Shaping a nanobody against a TusA family protein

The surface this nanobody covers is a patch of beta strands and adjoining loops on a TusA family sulfurtransferase from Larsenimonas. None of these binders has been made or tested, so every structure and binding effect is a prediction.

Target sequence: MAQYERTLDAKGLTCPLPLLKVRQSLSDMCADDVLHIEATDPGSWRDFESFVAQAGHALLRQEERDGVFYYSIAKGAGR

Starting nanobody: QVQLQESGGGLVQAGGSLRLSCAVSGSVIVILGMDWYRQAPGKQRELVASLRRSGGPEYADSVKGRFTITRDNAKNTVYLQMNSLKPEDTAVYYCHARVFIGTPRPRVGDYWGQGTQVTVSS

Predicted complex (target, then binder):
Amino acid sequence: MAQYERTLDAKGLTCPLPLLKVRQSLSDMCADDVLHIEATDPGSWRDFESFVAQAGHALLRQEERDGVFYYSIAKGAGR
Amino acid sequence: QVQLQESGGGLVQAGGSLRLSCAVSGSVIVILGMDWYRQAPGKQRELVASLRRSGGPEYADSVKGRFTITRDNAKNTVYLQMNSLKPEDTAVYYCHARVFIGTPRPRVGDYWGQGTQVTVSS
Repeated sequence: MAQYERTLDAKGLTCPLPLLKVRQSLSDMCADDVLHIEATDPGSWRDFESFVAQAGHALLRQEERDGVFYYSIAKGAGR
Repeated sequence: QVQLQESGGGLVQAGGSLRLSCAVSGSVIVILGMDWYRQAPGKQRELVASLRRSGGPEYADSVKGRFTITRDNAKNTVYLQMNSLKPEDTAVYYCHARVFIGTPRPRVGDYWGQGTQVTVSS
């Protein structure tokens, strides 16, 4: 049975690694499953916004606290 | 804190129609999907209709063409329009939702309603 949520720790990674790991994690998830990501690269803010829009995913959470960025992405339908 | 409340069940003659409602209340950020299940006495619970955030509705073969699942995003409510009802549709109907919540922390949760009885007489 597939898990409908997953966590990715991308703290300490810099471009392009956070986005690559997000793409890898999402590739084996089902539509509407949720990926939670923690990152410290400030570039992830714009990169993840652009990625989810282009890929047809949804960015459900986008927050920053104490230098850590928190994201939650719902995988879009695989069309 | 998320609660699902079904309504609209009851007794109806064969060939008739009923509309079930399921209202989602509580601290929900996004409803990722909603489903209707049913369970007849002595049988296992079965999926009847499913509506996902990203995708069209899906139906069990036994109800396809007769039941329609729709959603009112403004009311966080899902409906099951049941037409051409048959005695074999008699069951307790359960609403299920998969939701994204933010408190106490961001997570995905599964929630069930208490069920509503649908009885179809011949």

Numbering runs sequentially along each chain, not by an antibody scheme. Substitutions are always in the nanobody, and each mutant is built on and compared with the current lead, initially the starting design.

Problem. In CDR2, Arg52 grazes target Asp32, while Ser54 hydrogen-bonds to it and rests on target Ala77. Do Arg52 to Asn and Ser54 to Asp improve predicted binding?

Solution. No, they are a large regression, leaving no reliable binding pose. Removing a positive charge and adding a negative one beside target Asp32 probably creates repulsion.

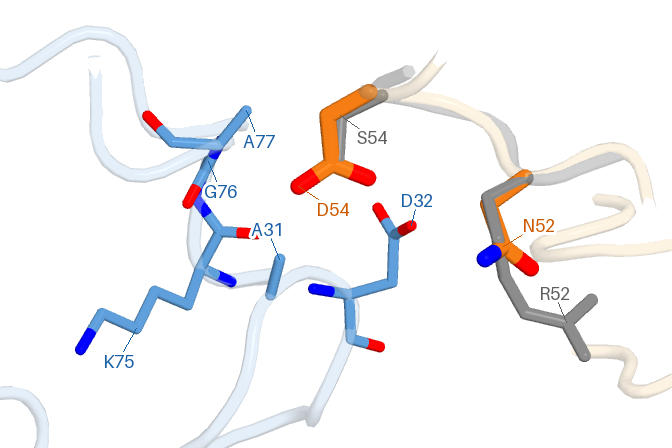
Arg52 to Asn and Ser54 to Asp near target Asp32 and Ala77, with old side chains gray, new ones orange and target residues blue. Each close-up shows one of several predicted models, with close polar atoms joined by dashes; the text follows the consensus of the predictions, so the two can differ.

Problem. In CDR3, Pro104 has no steady contact, and Arg107 brushes target Glu5 and His36. Suppose someone swaps in Pro104 to Arg and Arg107 to His. Is that an upgrade?

Solution. Yes, a predicted upgrade, and the mutant becomes the current lead. His107 only brushes target Glu5, and Arg104 sits near the like charge of target Arg65, so the contacts do not explain the gain.

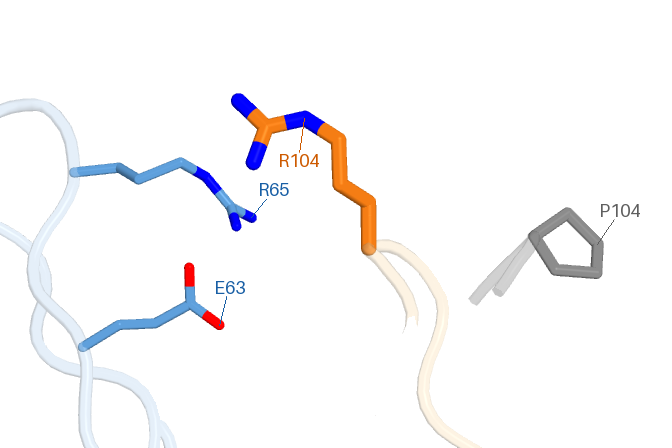
Pro104 to Arg near target Glu63 and Arg65.

Problem. Val30 in CDR1 touches target Leu60, Phe100 in CDR3 packs against target Val34, His36, Leu60 and Ser72, and His107 grazes target Glu5. Do Val30 to Thr, Phe100 to Met and His107 to Gln make a stronger or weaker candidate?

Solution. Far weaker, it seems, with no dependable pose predicted. Polar threonine and flexible methionine may suit this largely hydrophobic patch poorly, though neither is tested alone.

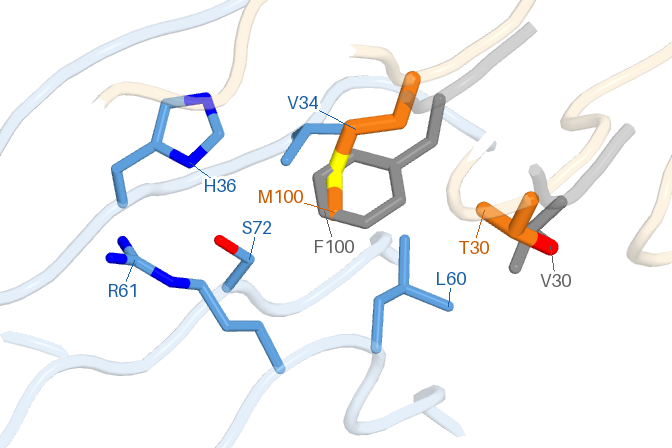
Val30 to Thr and Phe100 to Met near target Val34 and Leu60.

Problem. Arg53 in CDR2 makes a backbone hydrogen bond to target Asp32, and Phe100 covers the Val34 patch. With Arg53 to Ser and Phe100 to Leu, would the mutant bind less well than the current lead?

Solution. Yes, much less well in the prediction, which finds no convincing placement. Leucine is hydrophobic but lacks a broad, flat ring, and serine gives up a positive charge near an acidic residue. Either could matter.

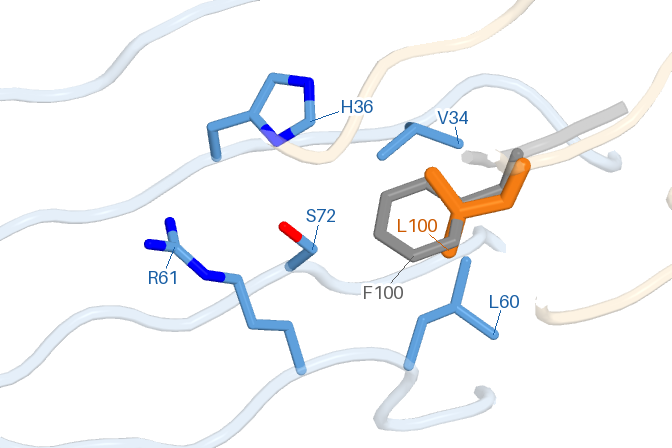
Phe100 to Leu near target Val34, His36, Leu60 and Ser72.

Problem. Val30 and Phe100 both touch target Leu60, while Gly55 in CDR2 has no steady partner. What is the expected effect of Val30 to Phe, Gly55 to Thr and Phe100 to His?

Solution. They are expected to diminish binding sharply, and the pose becomes uncertain. Histidine offers a smaller, more polar ring, while the added bulk at 30 and 55 may be hard to accommodate.

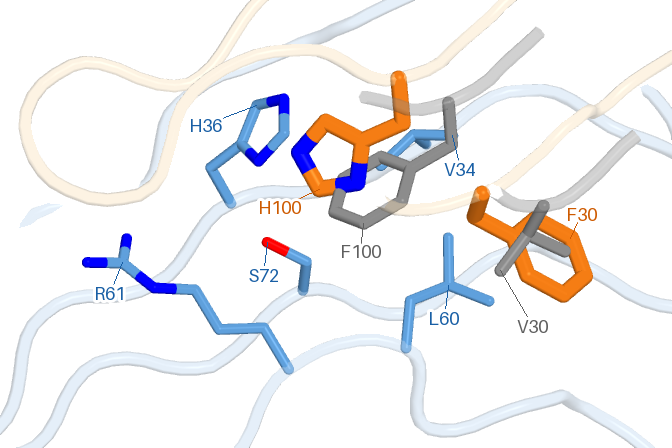
Val30 to Phe and Phe100 to His near target Val34 and Leu60.

Problem. Ser54 hydrogen-bonds to target Asp32. In CDR3, Pro106 lies against target Arg61, and Val108 touches target Val34 and Glu5, bonding to the latter through its backbone. Do Ser54 to Asp, Pro106 to Gln and Val108 to Ala represent an improvement?

Solution. No, a large predicted regression without a credible pose. Aspartate again faces target Asp32, suggesting repulsion, although a looser, less well packed CDR3 could also contribute.

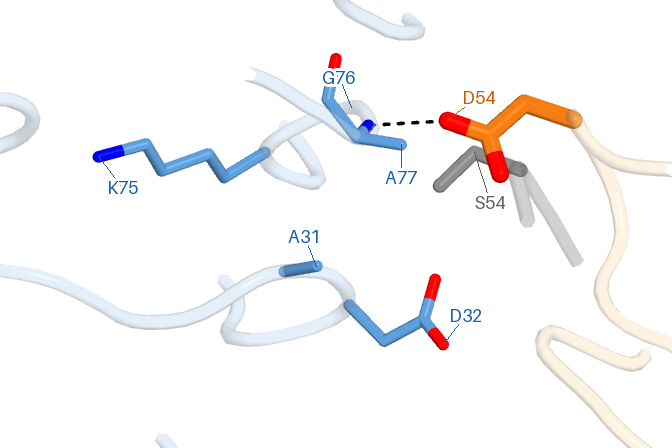
Ser54 to Asp near target Asp32, Gly76 and Ala77.

Problem. Val30 meets target Leu60, and Arg98 in CDR3 leans on target Tyr4. Would swapping in Val30 to Arg and Arg98 to Leu be an upgrade?

Solution. No, a steep predicted downgrade, with no settled pose. It may be costly both to put a charge against a leucine and to remove one that pairs with target Asp33 in the starting design.

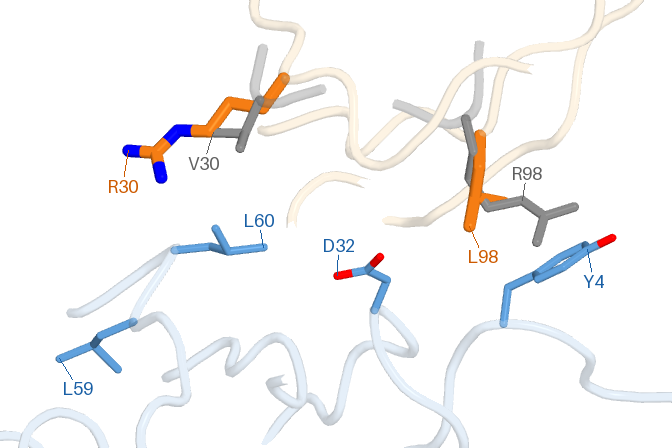
Val30 to Arg and Arg98 to Leu near target Tyr4, Asp32 and Leu60.

Problem. Val30 and Phe100 share target Leu60, and Ser54 sits against target Asp32, Gly76 and Ala77. Is a mutant with Val30 to Tyr, Ser54 to Trp and Phe100 to Trp stronger or weaker?

Solution. Much weaker, the modelling suggests, and it cannot be placed reliably. Three enlarged side chains may simply crowd the interface.

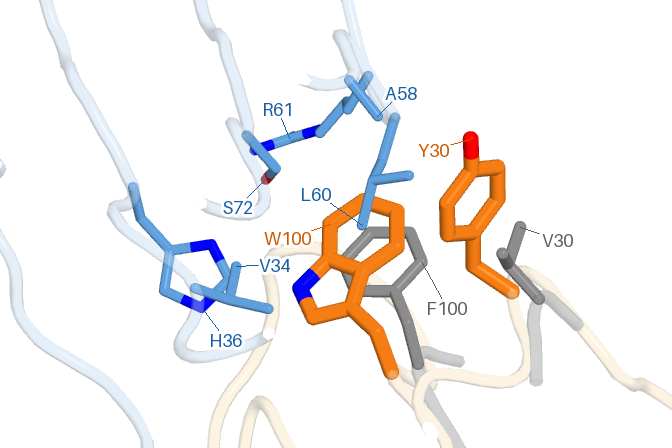
Val30 to Tyr and Phe100 to Trp near target Val34, Ala58 and Leu60.

Problem. Gly55 has no lasting contact, whereas Phe100 sits on target Val34, His36, Leu60 and Ser72. Would a mutant with Gly55 to Ala and Phe100 to Asn bind less well?

Solution. Yes, far less well by prediction, with no trustworthy pose. Small, polar asparagine probably cannot replace the ring's packing, though losing glycine's flexibility may also hurt.

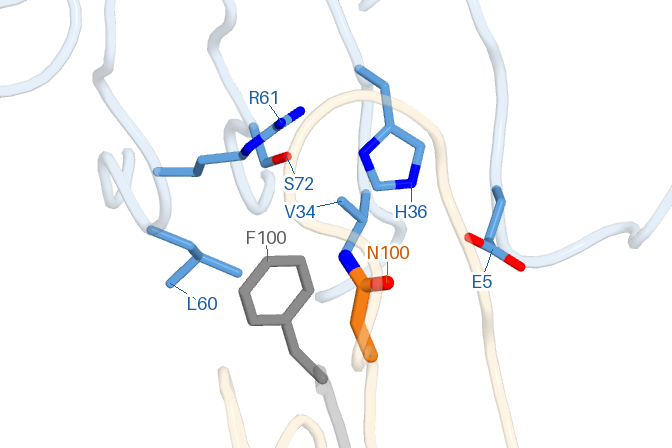
Phe100 to Asn near target Val34, His36, Leu60 and Ser72.

Problem. Gly55 remains without a partner, and Pro106 contacts target Arg61. What should Gly55 to Lys and Pro106 to Val do to binding?

Solution. They are expected to diminish it. Val106 still meets target Arg61 and Lys55 grazes target Ala77, but nanobody Val30 loses target Leu60, and nanobody Leu32 and Phe100 lose target Val34. Replacing glycine and proline may reshape the loops enough to disturb distant packing.

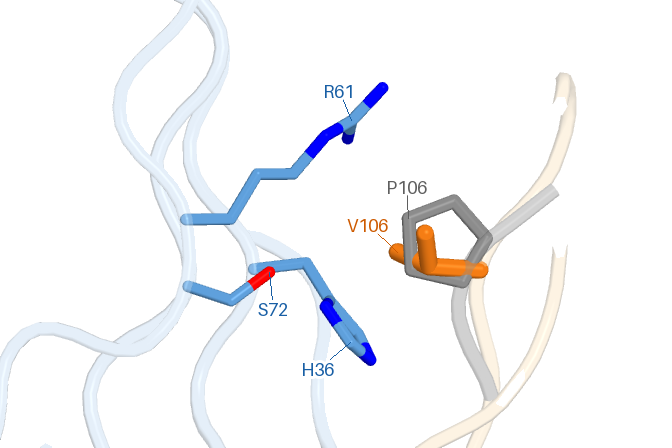
Pro106 to Val near target His36, Arg61 and Ser72.

Problem. In CDR3, Gly102 and Arg105 make no steady contacts, and Asp110 hardly reaches target Tyr4. Do Gly102 to Asn, Arg105 to Pro and Asp110 to Phe improve binding?

Solution. Yes, the prediction improves, and this becomes the current lead. Asn102 packs against target Arg61 and Phe110 against target Tyr4, while Pro105 has no partner. The added packing plausibly outweighs nanobody Leu32 losing target Val34 and Arg98 losing target Tyr4.

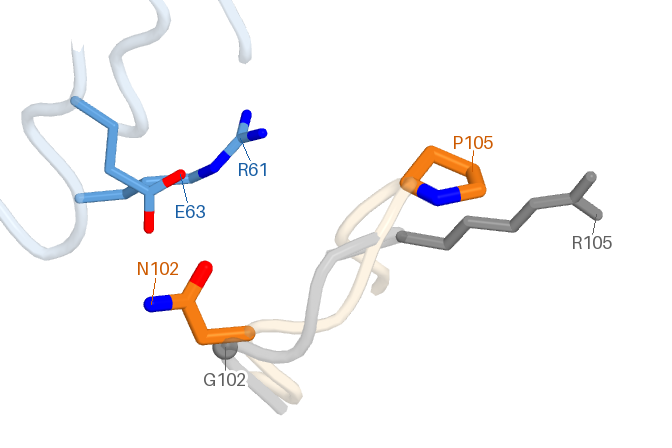
Gly102 to Asn and Arg105 to Pro near target Arg61 and Glu63.

Problem. Nanobody Gly33 and Met34 in CDR1 and Glu58 in CDR2 have no steady contacts, while Phe110 rests on target Tyr4. Suppose someone introduces Gly33 to Ser, Met34 to Thr, Glu58 to Asp and Phe110 to Val. Is that an upgrade?

Solution. Yes, a predicted upgrade, and all four carry forward. Of the new residues only Val110 touches the target, still at Tyr4. Nanobody Leu32 regains target Val34, and Arg98 regains target Tyr4 as Val108 loses it. The smaller valine may leave room for Arg98, but indirect effects from the other substitutions are also possible.

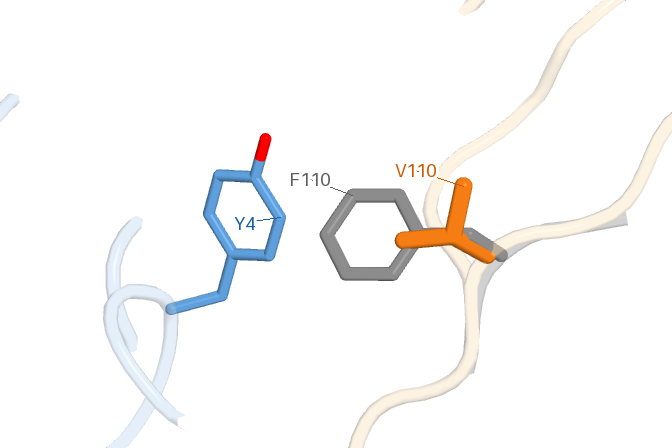
Phe110 to Val beside target Tyr4.

Problem. Arg53 bonds through its backbone to target Asp32, Arg98 touches target Tyr4 and forms a salt bridge with target Asp33, and Pro106 packs against target His36 and Arg61. Do Arg53 to Val, Arg98 to Leu and Pro106 to Leu give a stronger or weaker candidate?

Solution. Far weaker, it seems, with no firm pose predicted. Leucine cannot form the salt bridge, a likely cost alongside the lost charge at 53 and rigidity at 106.

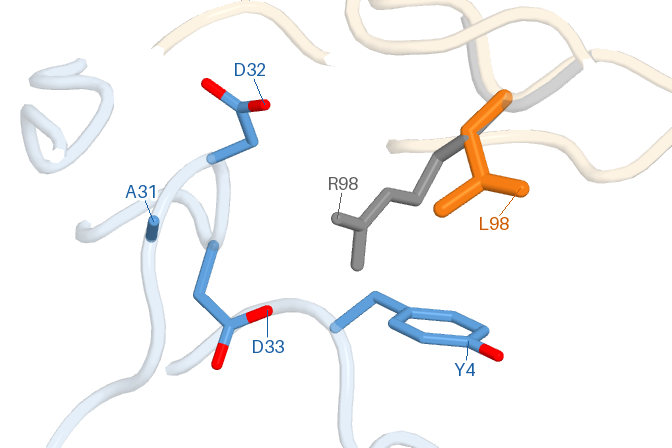
Arg98 to Leu near target Tyr4, Asp32 and Asp33.

Problem. Arg53 and Ser54 both hydrogen-bond to target Asp32, Ser54 also bonds to the backbone of target Ala77, and His107 skims target Glu5 and His36. Would Arg53 to Asn, Ser54 to Phe and His107 to Tyr weaken binding?

Solution. Yes, predicted binding is weaker. Asn53 keeps the backbone bond, and Tyr107 stays peripheral. Phe54 spreads over target His57, Ala58 and Ala74 through Ala77, but this packing apparently fails to repay serine's lost hydrogen bonds.

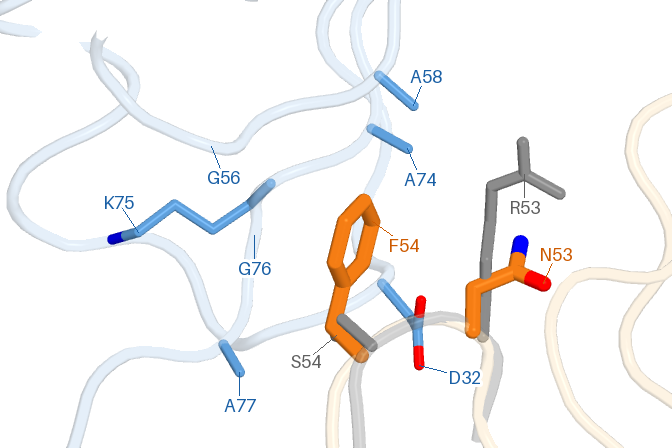
Arg53 to Asn and Ser54 to Phe near target Asp32, Ala58 and Ala77.

Problem. Arg53 holds target Asp32 by a backbone bond, and Val110 touches target Tyr4. What is expected from Arg53 to Tyr and Val110 to Trp?

Solution. Binding is expected to fall greatly, and no clear pose emerges. A backbone bond needs no particular side chain, so the bulky rings or the lost charge are likelier causes.

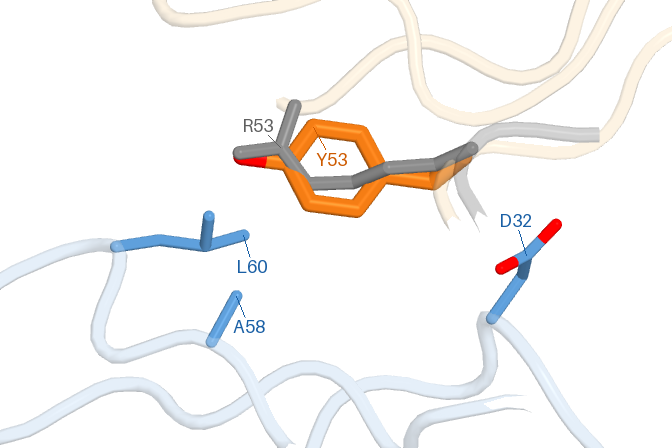
Arg53 to Tyr near target Asp32, Ala58 and Leu60.

Problem. Phe100 covers its usual patch, and Arg104 now forms a salt bridge with target Glu63, between target Arg61 and Arg65. His107 grazes target Glu5 and His36, and Val108 touches target Glu5 and Val34. Do Phe100 to Tyr, Arg104 to Pro, His107 to Arg and Val108 to Thr represent an improvement?

Solution. No, a large predicted regression. Tyr100 hydrogen-bonds to target Ser72 but leaves target Val34 and His36. Thr108 adds a bond to target Glu5 and contact with target Tyr4, while Arg107 stays marginal. Pro104 forfeits the salt bridge, Asn102 releases target Arg61, and Pro106 loses target His36. The new hydrogen bonds seem too little to offset these losses.

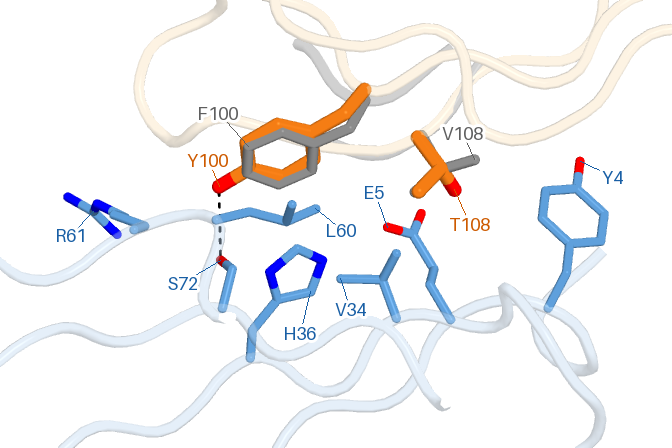
Phe100 to Tyr and Val108 to Thr near target Glu5, Val34, Leu60 and Ser72.

The best design overall, predicted to bind far better than the start, carries Ser33, Thr34, Asp58, Asn102, Arg104, Pro105, His107 and Val110.

Final nanobody: QVQLQESGGGLVQAGGSLRLSCAVSGSVIVILSTDWYRQAPGKQRELVASLRRSGGPDYADSVKGRFTITRDNAKNTVYLQMNSLKPEDTAVYYCHARVFINTRPPHVGVYWGQGTQVTVSS

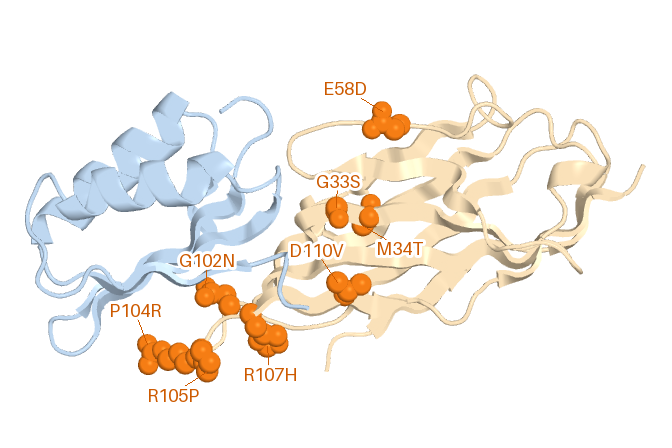
The final complex, with the target pale blue, the nanobody pale orange and side chains that differ from the start as orange spheres.

Since substitutions always come in groups, the lessons for individual positions are inferences. The predictions favor phenylalanine at nanobody position 100 over target Val34, His36, Leu60 and Ser72, flanked by hydrophobic Leu32 and Val108, whose backbone bonds to target Glu5. At target Asp32 and Asp33 they favor positive charges and hydrogen bonds: Arg52 and Arg98 form salt bridges, Arg53 bonds through its backbone, and small Ser54 bridges to target Ala77. Around target Arg61 and Glu63 they favor polar Asn102, positive Arg104 and rigid Pro106, while target Tyr4 suits a modest hydrophobic residue such as Val110.

They argue against an acid or large ring at 54, leucine at 98, and replacing Phe100, even with another aromatic. Every mutant altering Val30, Arg53, Gly55 or Pro106 also fares worse, whereas the gains come from changing residues that begin with little or no target contact.